# Reading a minibinder interface on a DinB-like protein

Our target is a DinB-like domain-containing protein from a Gemmatimonadota bacterium: MHARLAETMSYVEEQRRELLQSFEGVSGDRLCRRAAPDAWSVAEILDHLRMVESGIARLITKRVGQAKEAGIGEEQSTESVMPSFDRYSAALETTVLKSPSTVRPRENIDISEALDGLESSREALRGAVVSASGLPLGEIKHTHVILGELDLYQWLIFLGQHEGRHKKQIERTLKSIPE

Our starting design is a 70-residue minibinder: GSFSEAFSPEEIRERLKKIAETADEDDIRFAFLFLSDFLTEEQLEEIFEILKNENEENLLEIIKEFLKQF

Computed backbone of the complex, before any changes:
Amino acid sequence: MHARLAETMSYVEEQRRELLQSFEGVSGDRLCRRAAPDAWSVAEILDHLRMVESGIARLITKRVGQAKEAGIGEEQSTESVMPSFDRYSAALETTVLKSPSTVRPRENIDISEALDGLESSREALRGAVVSASGLPLGEIKHTHVILGELDLYQWLIFLGQHEGRHKKQIERTLKSIPE
Amino acid sequence: GSFSEAFSPEEIRERLKKIAETADEDDIRFAFLFLSDFLTEEQLEEIFEILKNENEENLLEIIKEFLKQF
Repeated sequence: MHARLAETMSYVEEQRRELLQSFEGVSGDRLCRRAAPDAWSVAEILDHLRMVESGIARLITKRVGQAKEAGIGEEQSTESVMPSFDRYSAALETTVLKSPSTVRPRENIDISEALDGLESSREALRGAVVSASGLPLGEIKHTHVILGELDLYQWLIFLGQHEGRHKKQIERTLKSIPE
Repeated sequence: GSFSEAFSPEEIRERLKKIAETADEDDIRFAFLFLSDFLTEEQLEEIFEILKNENEENLLEIIKEFLKQF
């Protein structure tokens, strides 16, 4: 795997590990409970993360395939891509996640199903990333509806940052649920 | 931060419309996931009404499905 992509994926995998640790040992009953009628449960948050990850995996596969057909060259830089997301990180870290009930994921998803789904979406992401190795992902762009135009390295950094923000939401959710 | 609190519904609408013109239904659903992270229910309703009024029928069907799930 190209060094720039390996660095990016190391960040992504670290964020997933921290996410899973944040609810380790918590009962399935608490993980499926909402702190308020209009809030998301942990299981629902995880299903949202699955959908985001699956979407990014599909985005990478599609855009990489199009770029290869168009004759894109090879990655020419070994410089870290992590700083390219710094302009967004501070603002995103201070943003309170809204999670409105009108766009909540599937009703009544259990924790086992949510975790299996999240493992499947990570396998899909890893496959997409392998297919992208060696390409200049900084030249392949797609519009983020909130953040504007991002390249594919920045989309992967966003994935990890997004999971980190939802980890904090999970921690607040669990703190708010009676024992 | 001022960045997250200043999200323009018009900019979001224009980006969503552009995504819909060049992408399939799955890309539109994908974009909507991020709206749930950043926008209140009232802000989402505002965007949905604008799209409805602009005769964006493909987006409107996706929005209807979103609003009726769960």

The target's site combines a helical surface, including H48, V52, R58, W155, H162 and H166, with two flanking stretches, roughly residues 95–106 and 142–148. The binder lays its second helix across this surface.

Every structure and binding outcome here is computed, and none is measured. We compare each variant with the current lead, the best design up to that point.

## 1. I12L

We begin in the binder's first helix, where I12 rests against target I146. Replacing it with leucine is predicted to impair binding. L12 only grazes target V145 and I146, so the position of the side chain's branch probably matters.

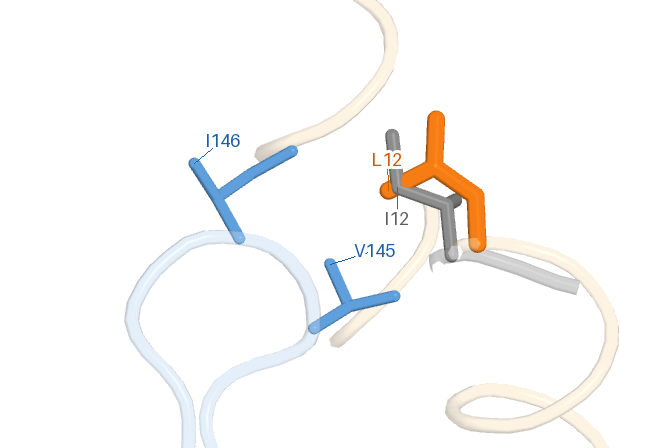
I12L beside target V145 and I146, with the old side chain gray, the new one orange and target residues blue. Each close-up shows one of several predicted models, with close polar atoms joined by dashes; the description keeps to bonds found in a majority of the models.

## 2. S36V

In the second helix, S36 touches target W40 and V103 and makes a backbone hydrogen bond to S99. With valine, the predicted effect is positive, and this variant becomes the current lead. V36 retains W40 and V103 and adds P100. These largely nonpolar neighbors probably suit methyl groups better than a hydroxyl.

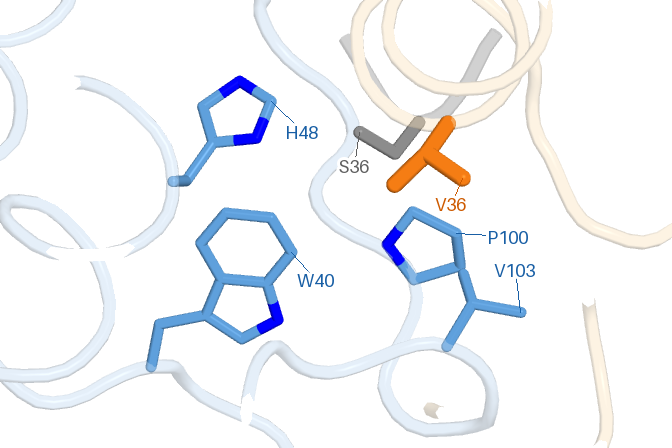
S36V with target W40, H48, P100 and V103.

## 3. F30L

On the same helix, F30 lies against target G55, I56 and W155. Leucine leaves predicted binding about the same, and we keep F30. All three contacts survive, suggesting that this patch accepts a hydrophobic side chain with or without a ring.

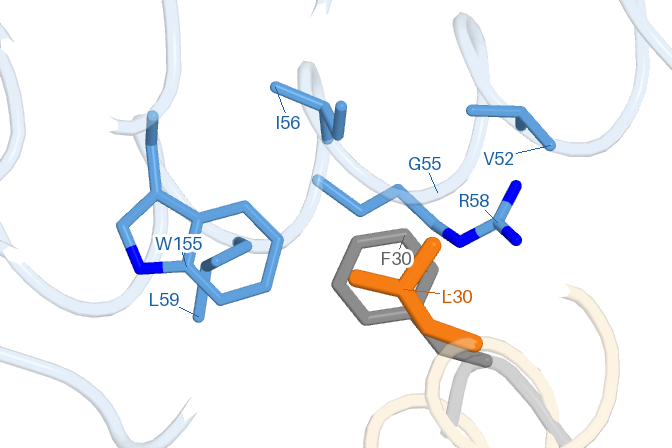
F30L with target G55, I56, W155 and their neighbors.

## 4. L33M + F38Y

Here we have two replacements in the second helix. L33 touches target M51 and V52, while F38 meets L92, T95 and I146. Together, the predicted effect is negative. M33 keeps its partners, and Y38 trades T95 for L97. The added hydroxyl may fit poorly there, but we cannot assign the loss to either replacement.

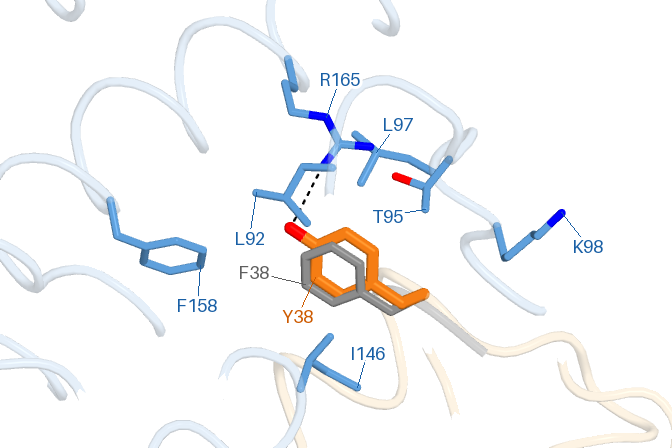
F38Y with target L92, T95, L97, I146 and nearby residues.

## 5. F70D

The binder's last residue, F70, sits against target M51, V103, R104 and P105. Aspartate makes little predicted difference and is not adopted. Yet D70 loses that packing and merely brushes target E107, so the phenylalanine's contacts seem to contribute little overall.

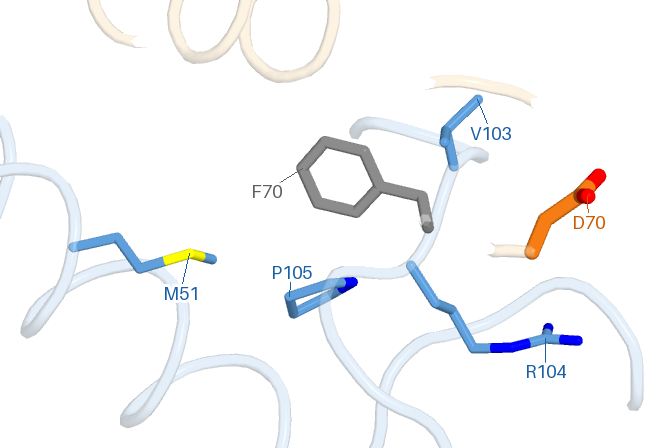
F70D with target M51, V103, R104 and P105.

## 6. D37G

Back in the second helix, D37 hydrogen-bonds to target H48, H162 and H166, and its backbone bonds to K98. Glycine is predicted to impair binding. Only a faint contact with H48 remains at this position. The likely cost is the missing carboxylate, which accepts hydrogen bonds from the histidine cluster, and glycine may also loosen the helix.

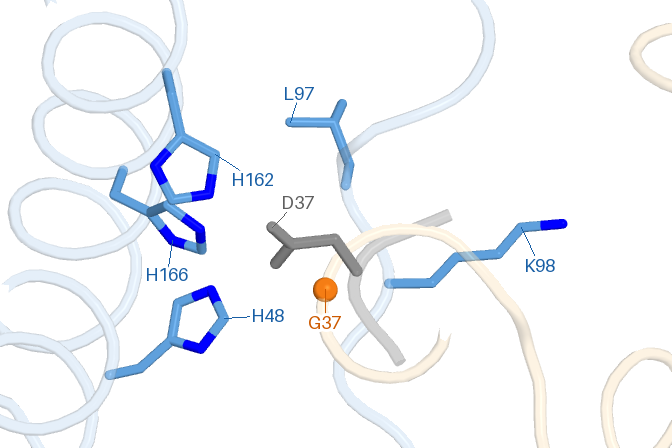
D37G with target H48, K98, H162 and H166.

## 7. K18R

K18, in the first helix, only skims target T143 and E149. With arginine, predicted binding is essentially unchanged, so lysine stays. R18 just reaches T143, as we might expect when one positive side chain replaces another at the rim.

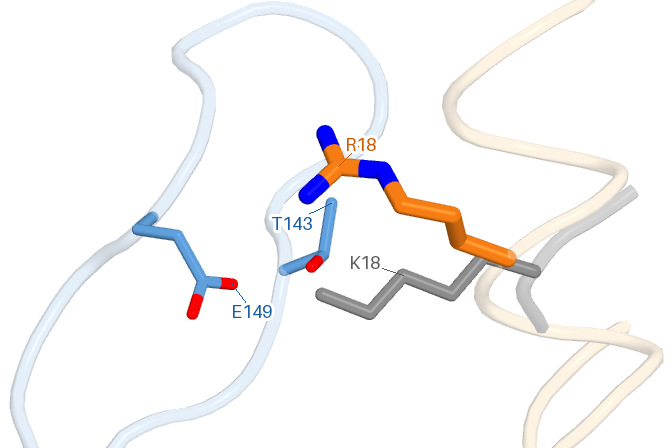
K18R with target T143 and E149.

## 8. D37S

We return to D37 and its three target histidines, this time with serine. The predicted effect is strongly negative, and the variant has no reliably modelled binding position. Like glycine, serine lacks the carboxylate's charge and reach, which probably explains both losses. We have no contacts to tell us why serine fares worse.

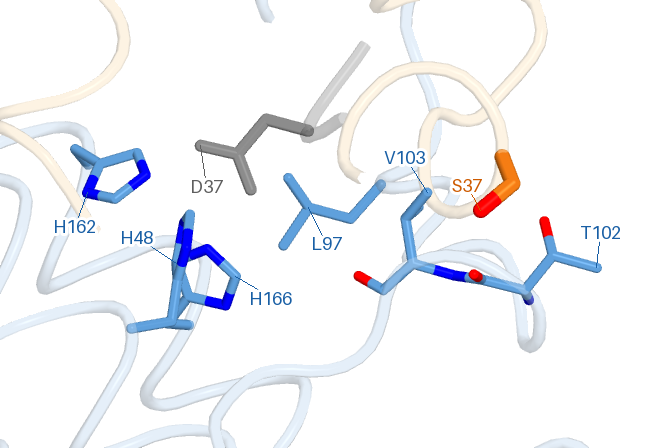
D37S laid onto the earlier design's pose, with target H48, H162 and H166.

## 9. I12F

Now phenylalanine takes the place of I12, the first helix's partner for target I146. This replacement is predicted to impair binding. F12 packs against target V145 instead. Both leucine and phenylalanine give up close contact with I146, suggesting that isoleucine's shape matters more than hydrophobicity alone.

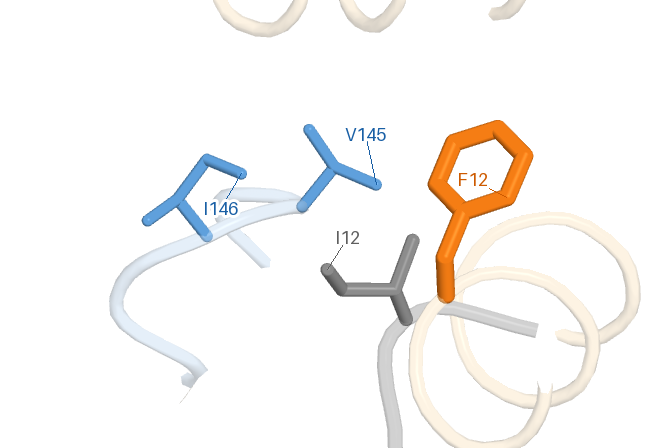
I12F with target V145 and I146.

## 10. F34D

F34 extends from the second helix toward target V52, H144, W155 and F158. For aspartate, the predicted effect is negative. D34 touches and hydrogen-bonds to H144 but loses the other three partners. A negative charge is probably costly in such nonpolar surroundings.

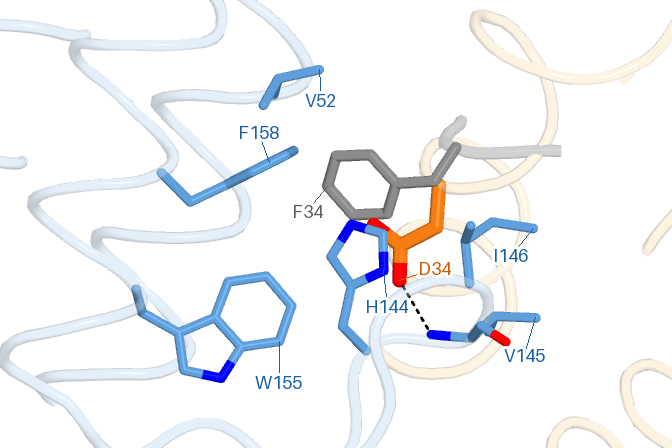
F34D with target V52, H144, W155 and F158.

## 11. L39I

In the loop after the second helix, L39 contacts target I146. Moving to isoleucine is predicted to impair binding. I39 leaves I146 and barely reaches target K98 and P100, while binder V36 loses its contact with P100. The altered branching may disturb how this corner of the binder settles.

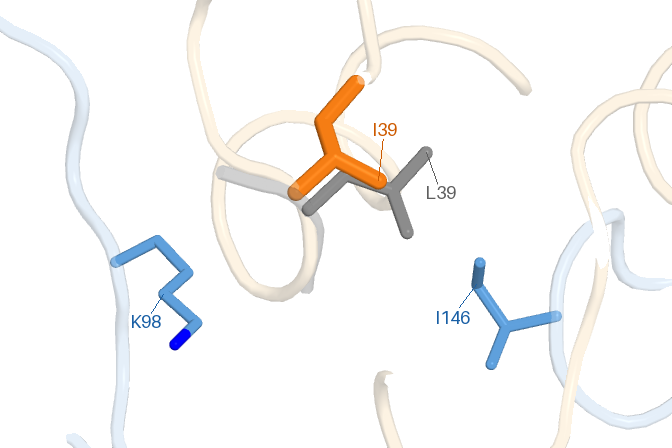
L39I with target K98 and I146.

## 12. R15G

From the first helix, R15 packs against target T143, V145 and G148 and hydrogen-bonds to the backbone of V145 and I146. With glycine, the predicted effect is negative. G15 has only a glancing contact with V145. Losing every side-chain link to this stretch is a plausible cause, as is a more flexible helix.

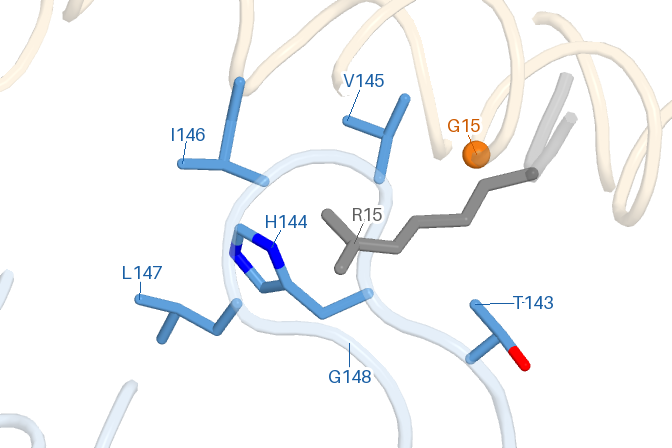
R15G with target residues T143 through G148.

## 13. F34N

Next, asparagine replaces F34 amid target V52, H144, W155 and F158. The predicted effect is roughly neutral, and we retain F34. N34 keeps H144 and W155. Since asparagine and aspartate are similar in size, the earlier penalty probably reflects charge more than the missing ring.

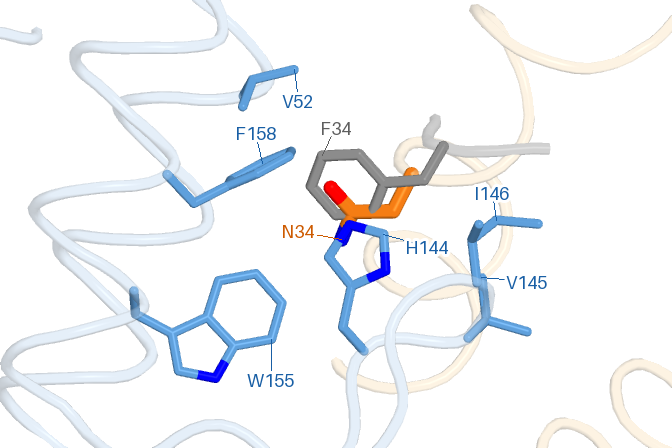
F34N with target V52, H144, W155 and F158.

## 14. R15N + F70Y

This variant changes R15, which grips the target backbone at V145 and I146, and the terminal F70, which touches target M51 and V103–P105. The pair is predicted to improve binding, and both replacements enter the current lead.

N15 still packs against target T143 and V145 and bonds to the V145 backbone. Y70 keeps the phenylalanine's partners, adds target W40, and hydrogen-bonds to H48 and, through its backbone, to R106. Its hydroxyl may supply an anchor while asparagine preserves enough of arginine's role, but neither replacement is tested alone.

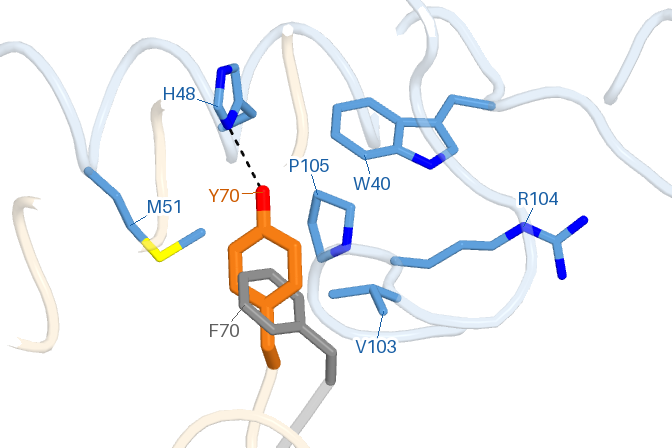
F70Y with target W40, H48, M51, V103, R104 and P105.

## 15. D27L

Early in the second helix, D27 forms salt bridges with target R58 and K62. For leucine, the predicted effect is positive, and we carry it forward. L27 packs against target L59 and H142, and binder F34 gains V145. This nonpolar packing apparently outweighs the salt bridges, which may be weakened by exposure to water. The binder also loses the D24 bridge to target R58 and the Y70 bond to target R106.

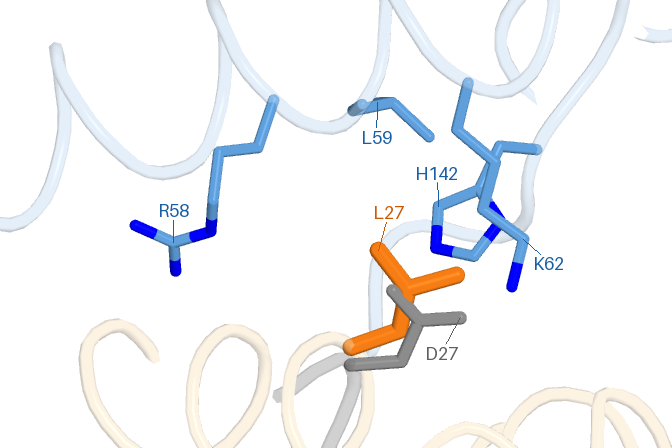
D27L with target R58, L59, K62 and H142.

## What this target wants

The best design combines R15N + D27L + S36V + F70Y. It is predicted to bind far better than the starting design, with a confidently modelled interface.

Here is its sequence: GSFSEAFSPEEIRENLKKIAETADEDLIRFAFLFLVDFLTEEQLEEIFEILKNENEENLLEIIKEFLKQY

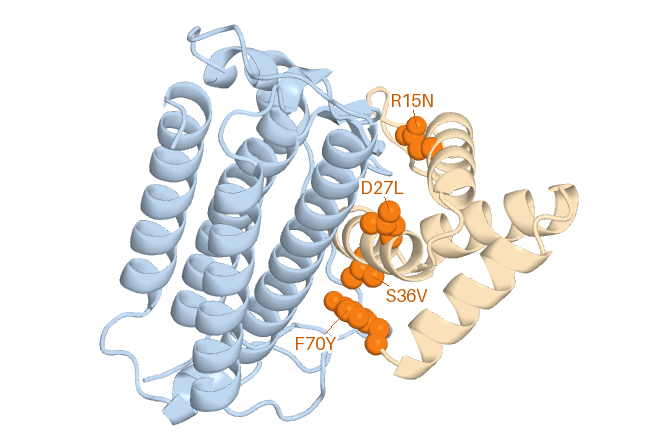
The final complex, with the target pale blue, the binder pale orange and side chains that differ from the start as orange spheres.

Above all, the predictions favor aspartate at binder position 37, facing target H48, H162 and H166. Around it, they favor nonpolar packing: valine at 36 by target W40 and V103, leucine at 27 by L59 and H142, and phenylalanine or leucine at 30 by W155. Position 34 tolerates phenylalanine or neutral asparagine.

Near target V145 and I146, they favor isoleucine at 12, leucine at 39, and a side chain at 15 that can hydrogen-bond to the target backbone. Asparagine at 15 and tyrosine at 70 are supported as a pair. Position 18 accepts either lysine or arginine.

The predictions disfavor removing the carboxylate at 37, placing one at 34, glycine at 15, and L33M + F38Y together. They also caution against treating hydrophobic residues as interchangeable at 12 and 39, where shape appears to count.